Student: How does a small helical binder grip a surface that mixes greasy side chains with polar and charged groups already well served by water? The target is the transcriptional regulator MntR.

Target sequence: MDQKQSSEDYLEAILVLSERLPVVRSVDIANELGFKKPSISVAMKKLREKKLVTVNDSGFIYLTDAGKAIAEEIYERHTLFTKWLTKLGVDSTIAANDACRIEHAISKESFEAIKKYIKLKSLF

Starting minibinder: MTEAQKARLRDLRRKYRRMKANVSEAARDPRNRSPEAQARIDRRPRELVRVWEELERLERRLLAQ

This is the structural model for those sequences.
């Protein structure tokens, strides 16, 4: 798995969990991402070293401003592509999976152009 | 749902959102990353969990009606 893609997946998961839960812990991330990620502690260490998350003494995980910015961008991409593909007739499960692949792969410039086109054409 | 239940749900949701925003803001503030600052503010997330649990219990009861 691409290291950049993995990091962005973790940041997105933390963002999503933080909207549902009062606090986010490693076990919550494991459950969200399929619980079979044995290197969650390693991933959190990398994200802390990059100053994208903090982990407090109680084990609660928070996004920094930088981490939140990345997570929000990826989440926006995921939401846009899932919705758009579904409107084009793609099965919702397939659309979500493909959105996950696309959201990490495209440049900010390309994403902004696609978003503008979709909104101008009222394709939502 | 009674008017009293609606009012309580609204009030508890408002309290939760306010407390969560305060906890999130404090956690993002670079000035609060020292061990001393973290020890000082660590009580707030625990209080937030208690409010969330109360909200969850209320919502569960209302859905069961």
């Amino acid at each position: 798995m691409d290291q950049k893609q993995s990091s962005e997946d973790y940041l997105e998961a933390i963002l999503v969990l933080s909207e549902r839960l009062p606090v986010v812990r490693s076990v919550d991330i494991a459950n969200e991402l399929g619980f079979k990620k044995p290197s969650i502690s390693v991933a959190m260490k990398k994200l802390r070293e990059k100053k994208l998350v903090t982990v407090n003494d109680s084990g609660f995980i928070y996004l920094t401003d930088a981490g939140k910015a990345i997570a929000e961008e990826i989440y926006e991409r995921h939401t846009l592509f899932t919705k758009w593909l579904t409107k084009l007739g793609v099965d919702s499960t397939i659309a979500a999976n493909d959105a996950c692949r696309i959201e990490h792969a495209i440049s900010k410039e390309s994403f902004e152009a696609i978003k503008k086109y979709i909104k101008l054409k009222s394709l939502f | 749902m009674t008017e009293a239940q609606k009012a309580r749900l609204r009030d508890l949701r408002r309290k939760y959102r306010r407390m969560k925003a305060n906890v999130s803001e404090a956690a993002r503030d670079p000035r609060n990353r020292s061990p001393e600052a973290q020890a000082r503010i660590d009580r707030r997330p625990r209080e937030l969990v208690r409010v969330w649990e109360e909200l969850e219990r209320l919502e569960r009861r209302l859905l069961a009606q």

Tutor: It has to cover nonpolar surface while giving any buried polar groups new partners. Every structure and binding outcome here is computed rather than measured. The starting design has no reliably predicted placement on MntR. We compare each design with the parent sequence, meaning the best one so far.

Student: Would Trp52Lys bind less well than the parent sequence?

Tutor: Yes, it is predicted to bind less well. A large aromatic ring in the binder's second helix becomes a flexible, charged chain. Neither version docks convincingly, so contacts cannot explain the loss.

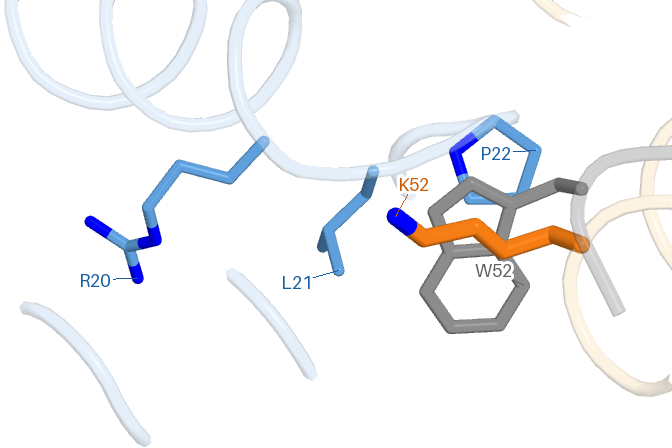
Binder swap Trp52Lys, with the old side chain gray, the new one orange, and target Arg20, Leu21 and Pro22 blue. In every panel, a dashed line is a polar contact in that particular model; the description keeps to bonds found in a majority of the models.

Student: If the parent sequence acquires Ser24Thr + Leu62Tyr, which way does binding move?

Tutor: Upward, by prediction, and both swaps carry forward. The binder now has a credible placement. Yet neither its Thr24, in the first helix, nor its Tyr62, in the second, touches the target consistently, so the cause is unclear.

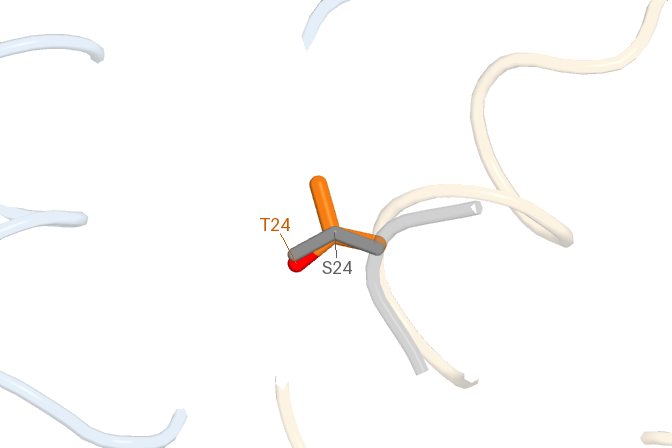
Binder swap Ser24Thr, with no target residue near enough to draw.

Student: What direction of change does Val23Ile give?

Tutor: Essentially none in predicted binding, so the parent sequence stays. Both side chains rest against target Tyr62 from the first helix. The extra carbon seems to fit without adding much.

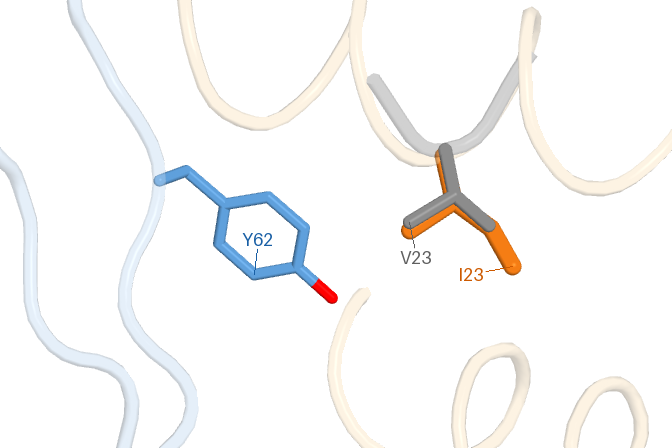
Binder swap Val23Ile beside target Tyr62.

Student: Lys20Tyr + Gln38Asn + Trp52Leu: gain, loss, or wash?

Tutor: A large predicted loss, with no dependable docking. In the parent sequence, Lys20 hydrogen-bonds to the backbone of target Ser18 and Leu21, Gln38 grazes target Asn56, and Trp52 lies against target Pro22. Losing the lysine's amine or the tryptophan's broad ring could matter, but their effects cannot be separated.

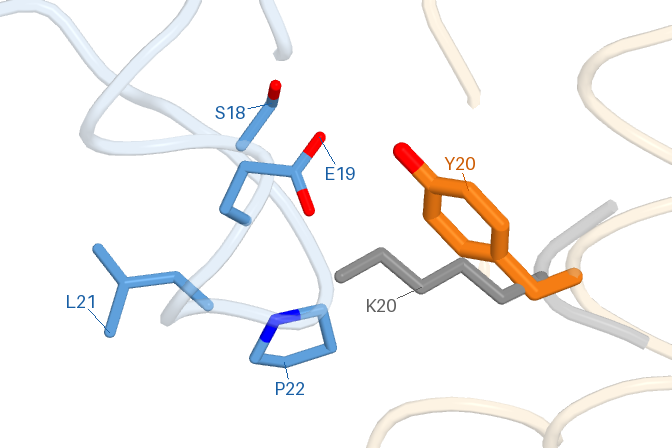
Binder swap Lys20Tyr, overlaid on the earlier pose, with target Ser18, Glu19, Leu21 and Pro22.

Student: Would Val23Leu + Trp52Ile weaken binding?

Tutor: Yes, greatly, in the prediction, and the placement becomes uncertain. Binder Val23 meets target Tyr62, and binder Trp52 meets target Pro22. Both replacements are hydrophobic, which suggests that size and shape matter at one or both positions.

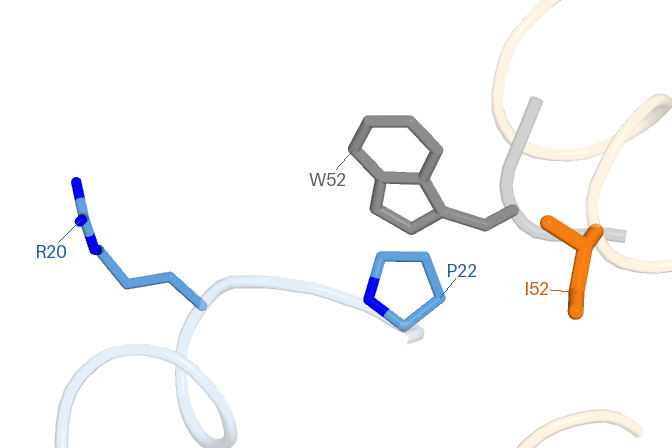
Binder swap Trp52Ile, overlaid on the earlier pose, with target Arg20 and Pro22.

Student: Suppose we add Lys20Arg + Pro45Met + Val49Glu. Where does binding go?

Tutor: Sharply downward, as modelled, with no clear docking. Besides altering binder Lys20, this replaces Pro45, which touches target Phe60, and Val49, which touches target Pro22 and Val23. A carboxylate against that nonpolar patch is plausibly costly, though any of the swaps may contribute.

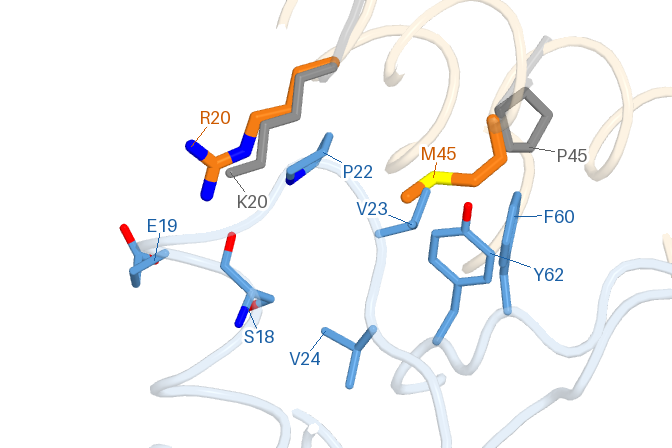
Binder swaps Lys20Arg + Pro45Met, overlaid on the earlier pose, with target residues including Ser18, Pro22, Phe60 and Tyr62.

Student: Does Lys20Phe + Glu25Arg + Glu56Arg shift binding in either direction?

Tutor: Downward: predicted binding deteriorates, and the placement is unreliable. Binder Glu25 and Glu56 have no lasting target contacts, while phenylalanine's ring cannot make the hydrogen bonds of Lys20. That makes position 20 a suspect, although the charge reversals could also matter.

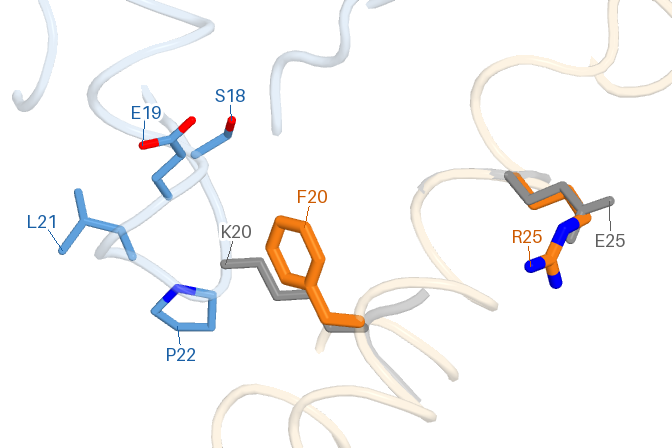
Binder swaps Lys20Phe + Glu25Arg with target Ser18, Glu19, Leu21 and Pro22.

Student: Quick check on Arg46Phe: gain, loss, or wash?

Tutor: A predicted gain, and it joins the parent sequence. This second-helix position trades a hydrogen bond to target Ser58 for packing against target Ser58 and Phe60. Contact between the aromatic rings may explain the benefit in this setting, even though binder Arg33 leaves target Thr54.

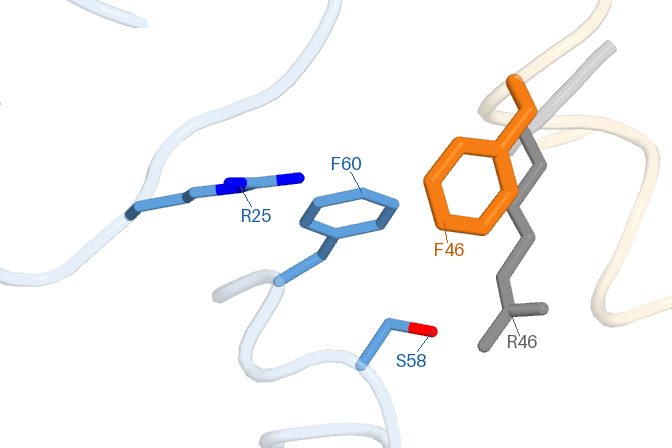
Binder swap Arg46Phe with target Arg25, Ser58 and Phe60.

Student: Would Asp42Glu + Pro45Gly bind less well?

Tutor: No, it is expected to bind better, and both second-helix swaps are kept. Binder Asp42 has no stable contact, whereas the longer Glu42 lies against target Asn56 and Ser58, hydrogen-bonding to that serine's backbone and side chain. Gly45 gives up proline's packing on target Phe60 and only brushes target Val23, Phe60 and Tyr62.

Elsewhere, binder Arg28, Arg33 and Ile41 gain contact with target Asp65, Thr54 and Tyr62, respectively, while Arg28 loses a hydrogen bond to the backbone of target Leu63. Glutamate's reach and the room left by glycine may both help.

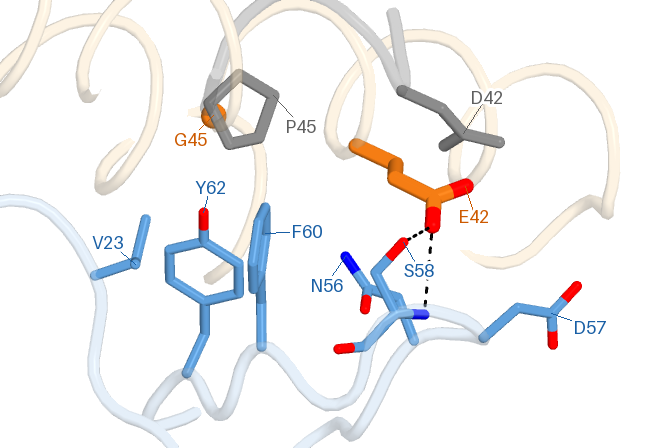
Binder swaps Asp42Glu + Pro45Gly with target Val23, Asn56, Asp57, Ser58, Phe60 and Tyr62.

Student: If it acquires Tyr16Met + Ala27Leu, which way does binding move?

Tutor: Far downward, by prediction, leaving no trustworthy placement. In the binder's first helix, Tyr16 rests on target Pro22 and Ala27 on target Tyr62. Methionine removes a ring suited to proline, and leucine may crowd a space that fits alanine. Either could be responsible.

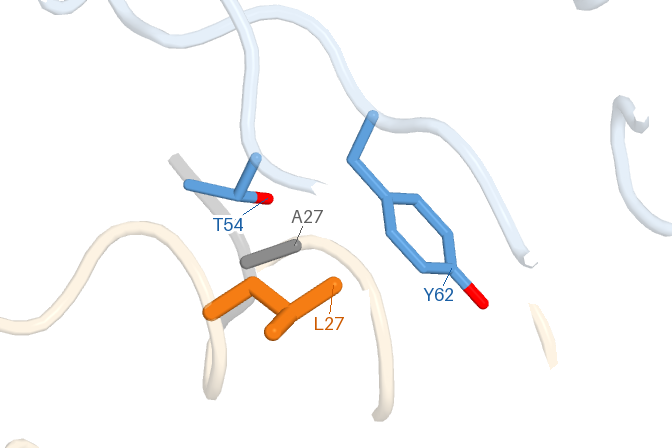
Binder swap Ala27Leu with target Thr54 and Tyr62.

Student: What is the direction of any change with Arg33Ser?

Tutor: Downward, in computed binding. Arg33 reaches from the binder's loop to target Thr54, and serine appears too short to hold that contact. Binder Ile41 also loses target Tyr62, and new packing between binder Arg28 and target Leu63 apparently fails to compensate.

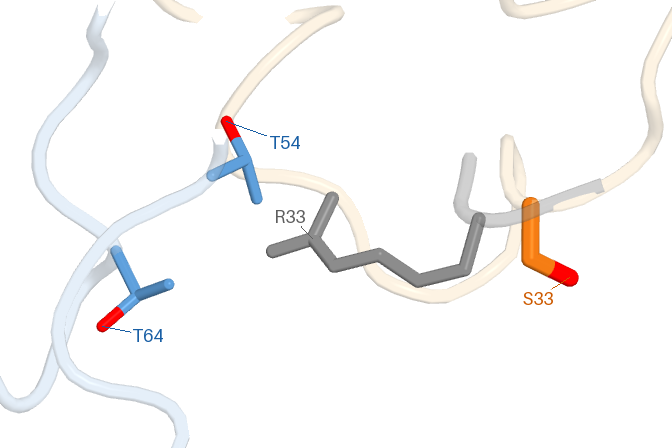
Binder swap Arg33Ser with target Thr54 and Thr64.

Student: Is Glu42Asp a gain, a loss, or a wash?

Tutor: A predicted loss. Aspartate touches target Asn56 and hydrogen-bonds to it and Ser58, but lacks glutamate's packing on Ser58 and bond to its backbone. The charge is unchanged, so reach is the likely difference.

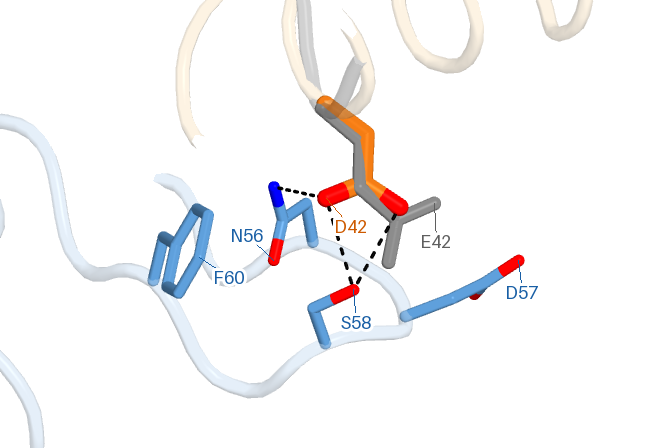
Binder swap Glu42Asp with target Asn56, Asp57, Ser58 and Phe60.

Student: Would Arg33Lys + Glu42Ala bind less well?

Tutor: Yes, much less well, as modelled. Lysine keeps the charge but loses target Thr54, while alanine forfeits the hydrogen bonds and merely skims target Asn56, Ser58 and Phe60. Binder Ile41 leaves target Tyr62 too. These losses seem to outweigh binder Arg28 regaining the backbone of target Leu63 and escaping the like charge of target Lys68.

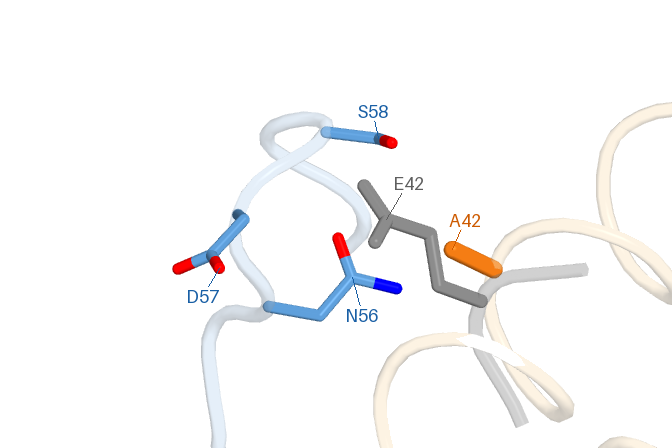
Binder swap Glu42Ala with target Asn56, Asp57 and Ser58.

Student: With Lys20Arg + Val23Arg + Phe46Val, where would binding head?

Tutor: Steeply downward, in the prediction, with no settled docking. The design changes the donor to the target backbone at Ser18 and Leu21, puts a charge where binder Val23 meets target Tyr62, and shrinks the side chain against target Ser58 and Phe60. Each is a plausible cost.

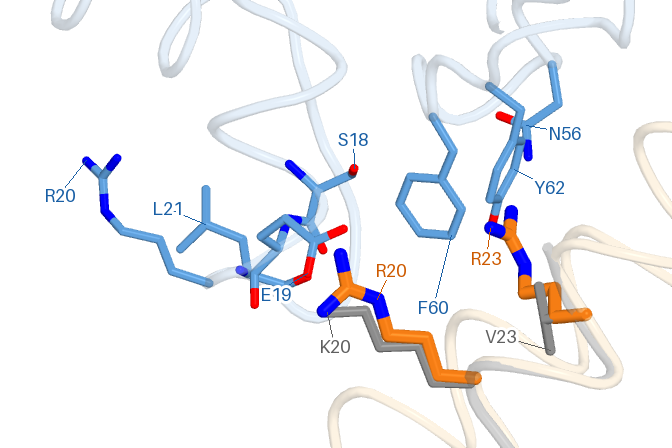
Binder swaps Lys20Arg + Val23Arg, overlaid on the earlier pose, with target residues including Ser18, Leu21, Phe60 and Tyr62.

Student: Which direction, if any, for Lys20Arg + Glu42Gln + Trp52Gln?

Tutor: Predicted binding falls a long way, and the placement is doubtful. Glutamines replace the carboxylate at target Ser58 and the ring on target Pro22. Arginine may also fit the target backbone less neatly than lysine, but that swap is not isolated.

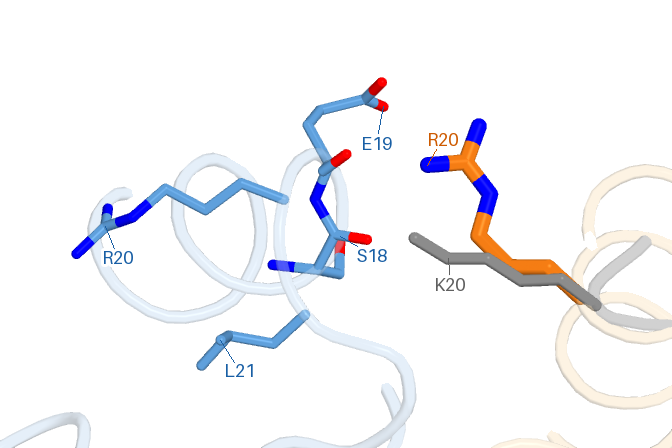
Binder swap Lys20Arg, overlaid on the earlier pose, with target Ser18, Glu19, Arg20 and Leu21.

Student: Lys20Ser + Glu42Ser: gain, loss, or wash?

Tutor: A computed loss. Binder Ser20 drops the backbone bonds to target Ser18 and Leu21. Ser42 still bonds to the side chain of target Ser58, but loses the backbone bond and packing, and binder Arg33 slips off target Thr54. Both serines are probably too short.

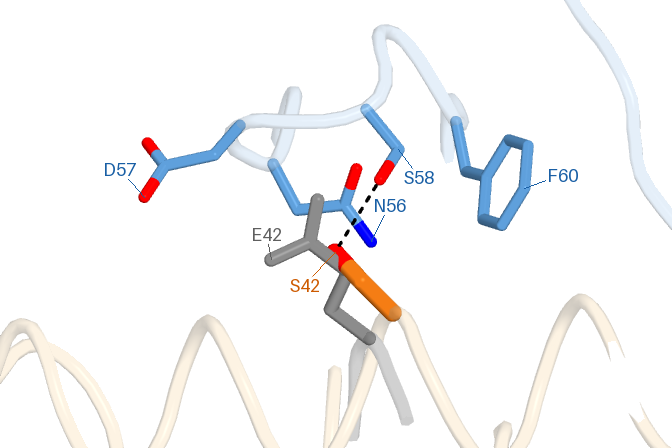
Binder swap Glu42Ser with target Asn56, Asp57, Ser58 and Phe60.

Student: Would Val23Ile + Phe46Arg + Glu56Thr bind less well?

Tutor: No, it is predicted to bind better, and all three swaps are kept. Binder Ile23 maintains contact with target Tyr62, while position 56 still has no persistent partner. Arg46 hydrogen-bonds to target Ser58 and now also lies against target Phe60, as phenylalanine does. The gain comes despite binder Glu42 approaching the negative target Asp57.

Phenylalanine wins the earlier comparison at position 46, so perhaps the intervening swaps at 42 and 45 change what fits there. Still, no single swap can take the credit.

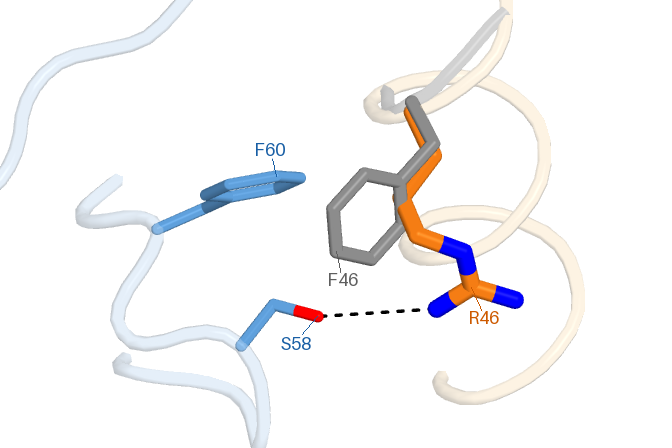
Binder swap Phe46Arg with target Ser58 and Phe60.

Student: Which design is best overall?

Tutor: That one, with a confidently modelled interface and far better predicted binding than the start. It carries Val23Ile + Ser24Thr + Asp42Glu + Pro45Gly + Glu56Thr + Leu62Tyr.

Final sequence: MTEAQKARLRDLRRKYRRMKANITEAARDPRNRSPEAQARIERRGRELVRVWEELTRLERRYLAQ

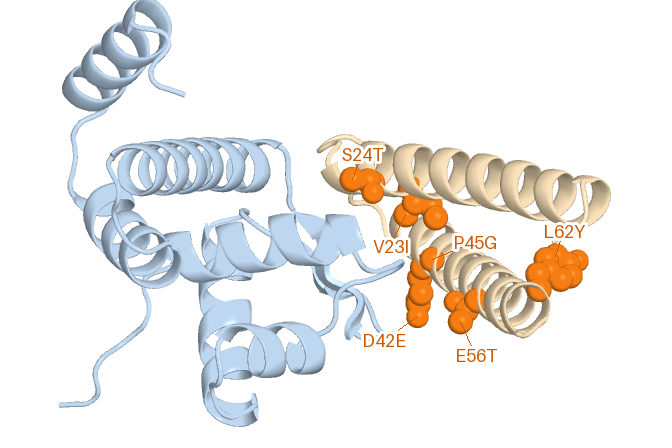
The whole final complex, with the target pale blue, the binder pale orange, and side chains that differ from the start as orange spheres.

Student: So what does MntR want from a binder?

Tutor: The predictions favor fitted nonpolar packing flanked by long polar side chains. Binder Tyr16, Leu48, Val49 and Trp52 gather aromatic and aliphatic surface around target Pro22. Binder Ile23, Ile41 and the small Ala27 cover target Tyr62, with valine doing about as well at 23 when compared alone.

Around that packing, they favor glutamate at 42 to reach the backbone of target Ser58, and arginine at 33 to reach target Thr54, each supported by a single swap. Lysine at 20 appears suited to the target backbone at Ser18 and Leu21, though that evidence comes from combined swaps. Binder Arg28 adds a salt bridge to target Asp65, and position 46 suits a large side chain engaging target Ser58 and Phe60, either arginine or phenylalanine depending on context.

The predictions argue against shortening binder positions 33 and 42. More tentatively, they disfavor replacing Lys20, removing the rings at 16 and 52, enlarging Ala27, or putting charge at 23 or 49.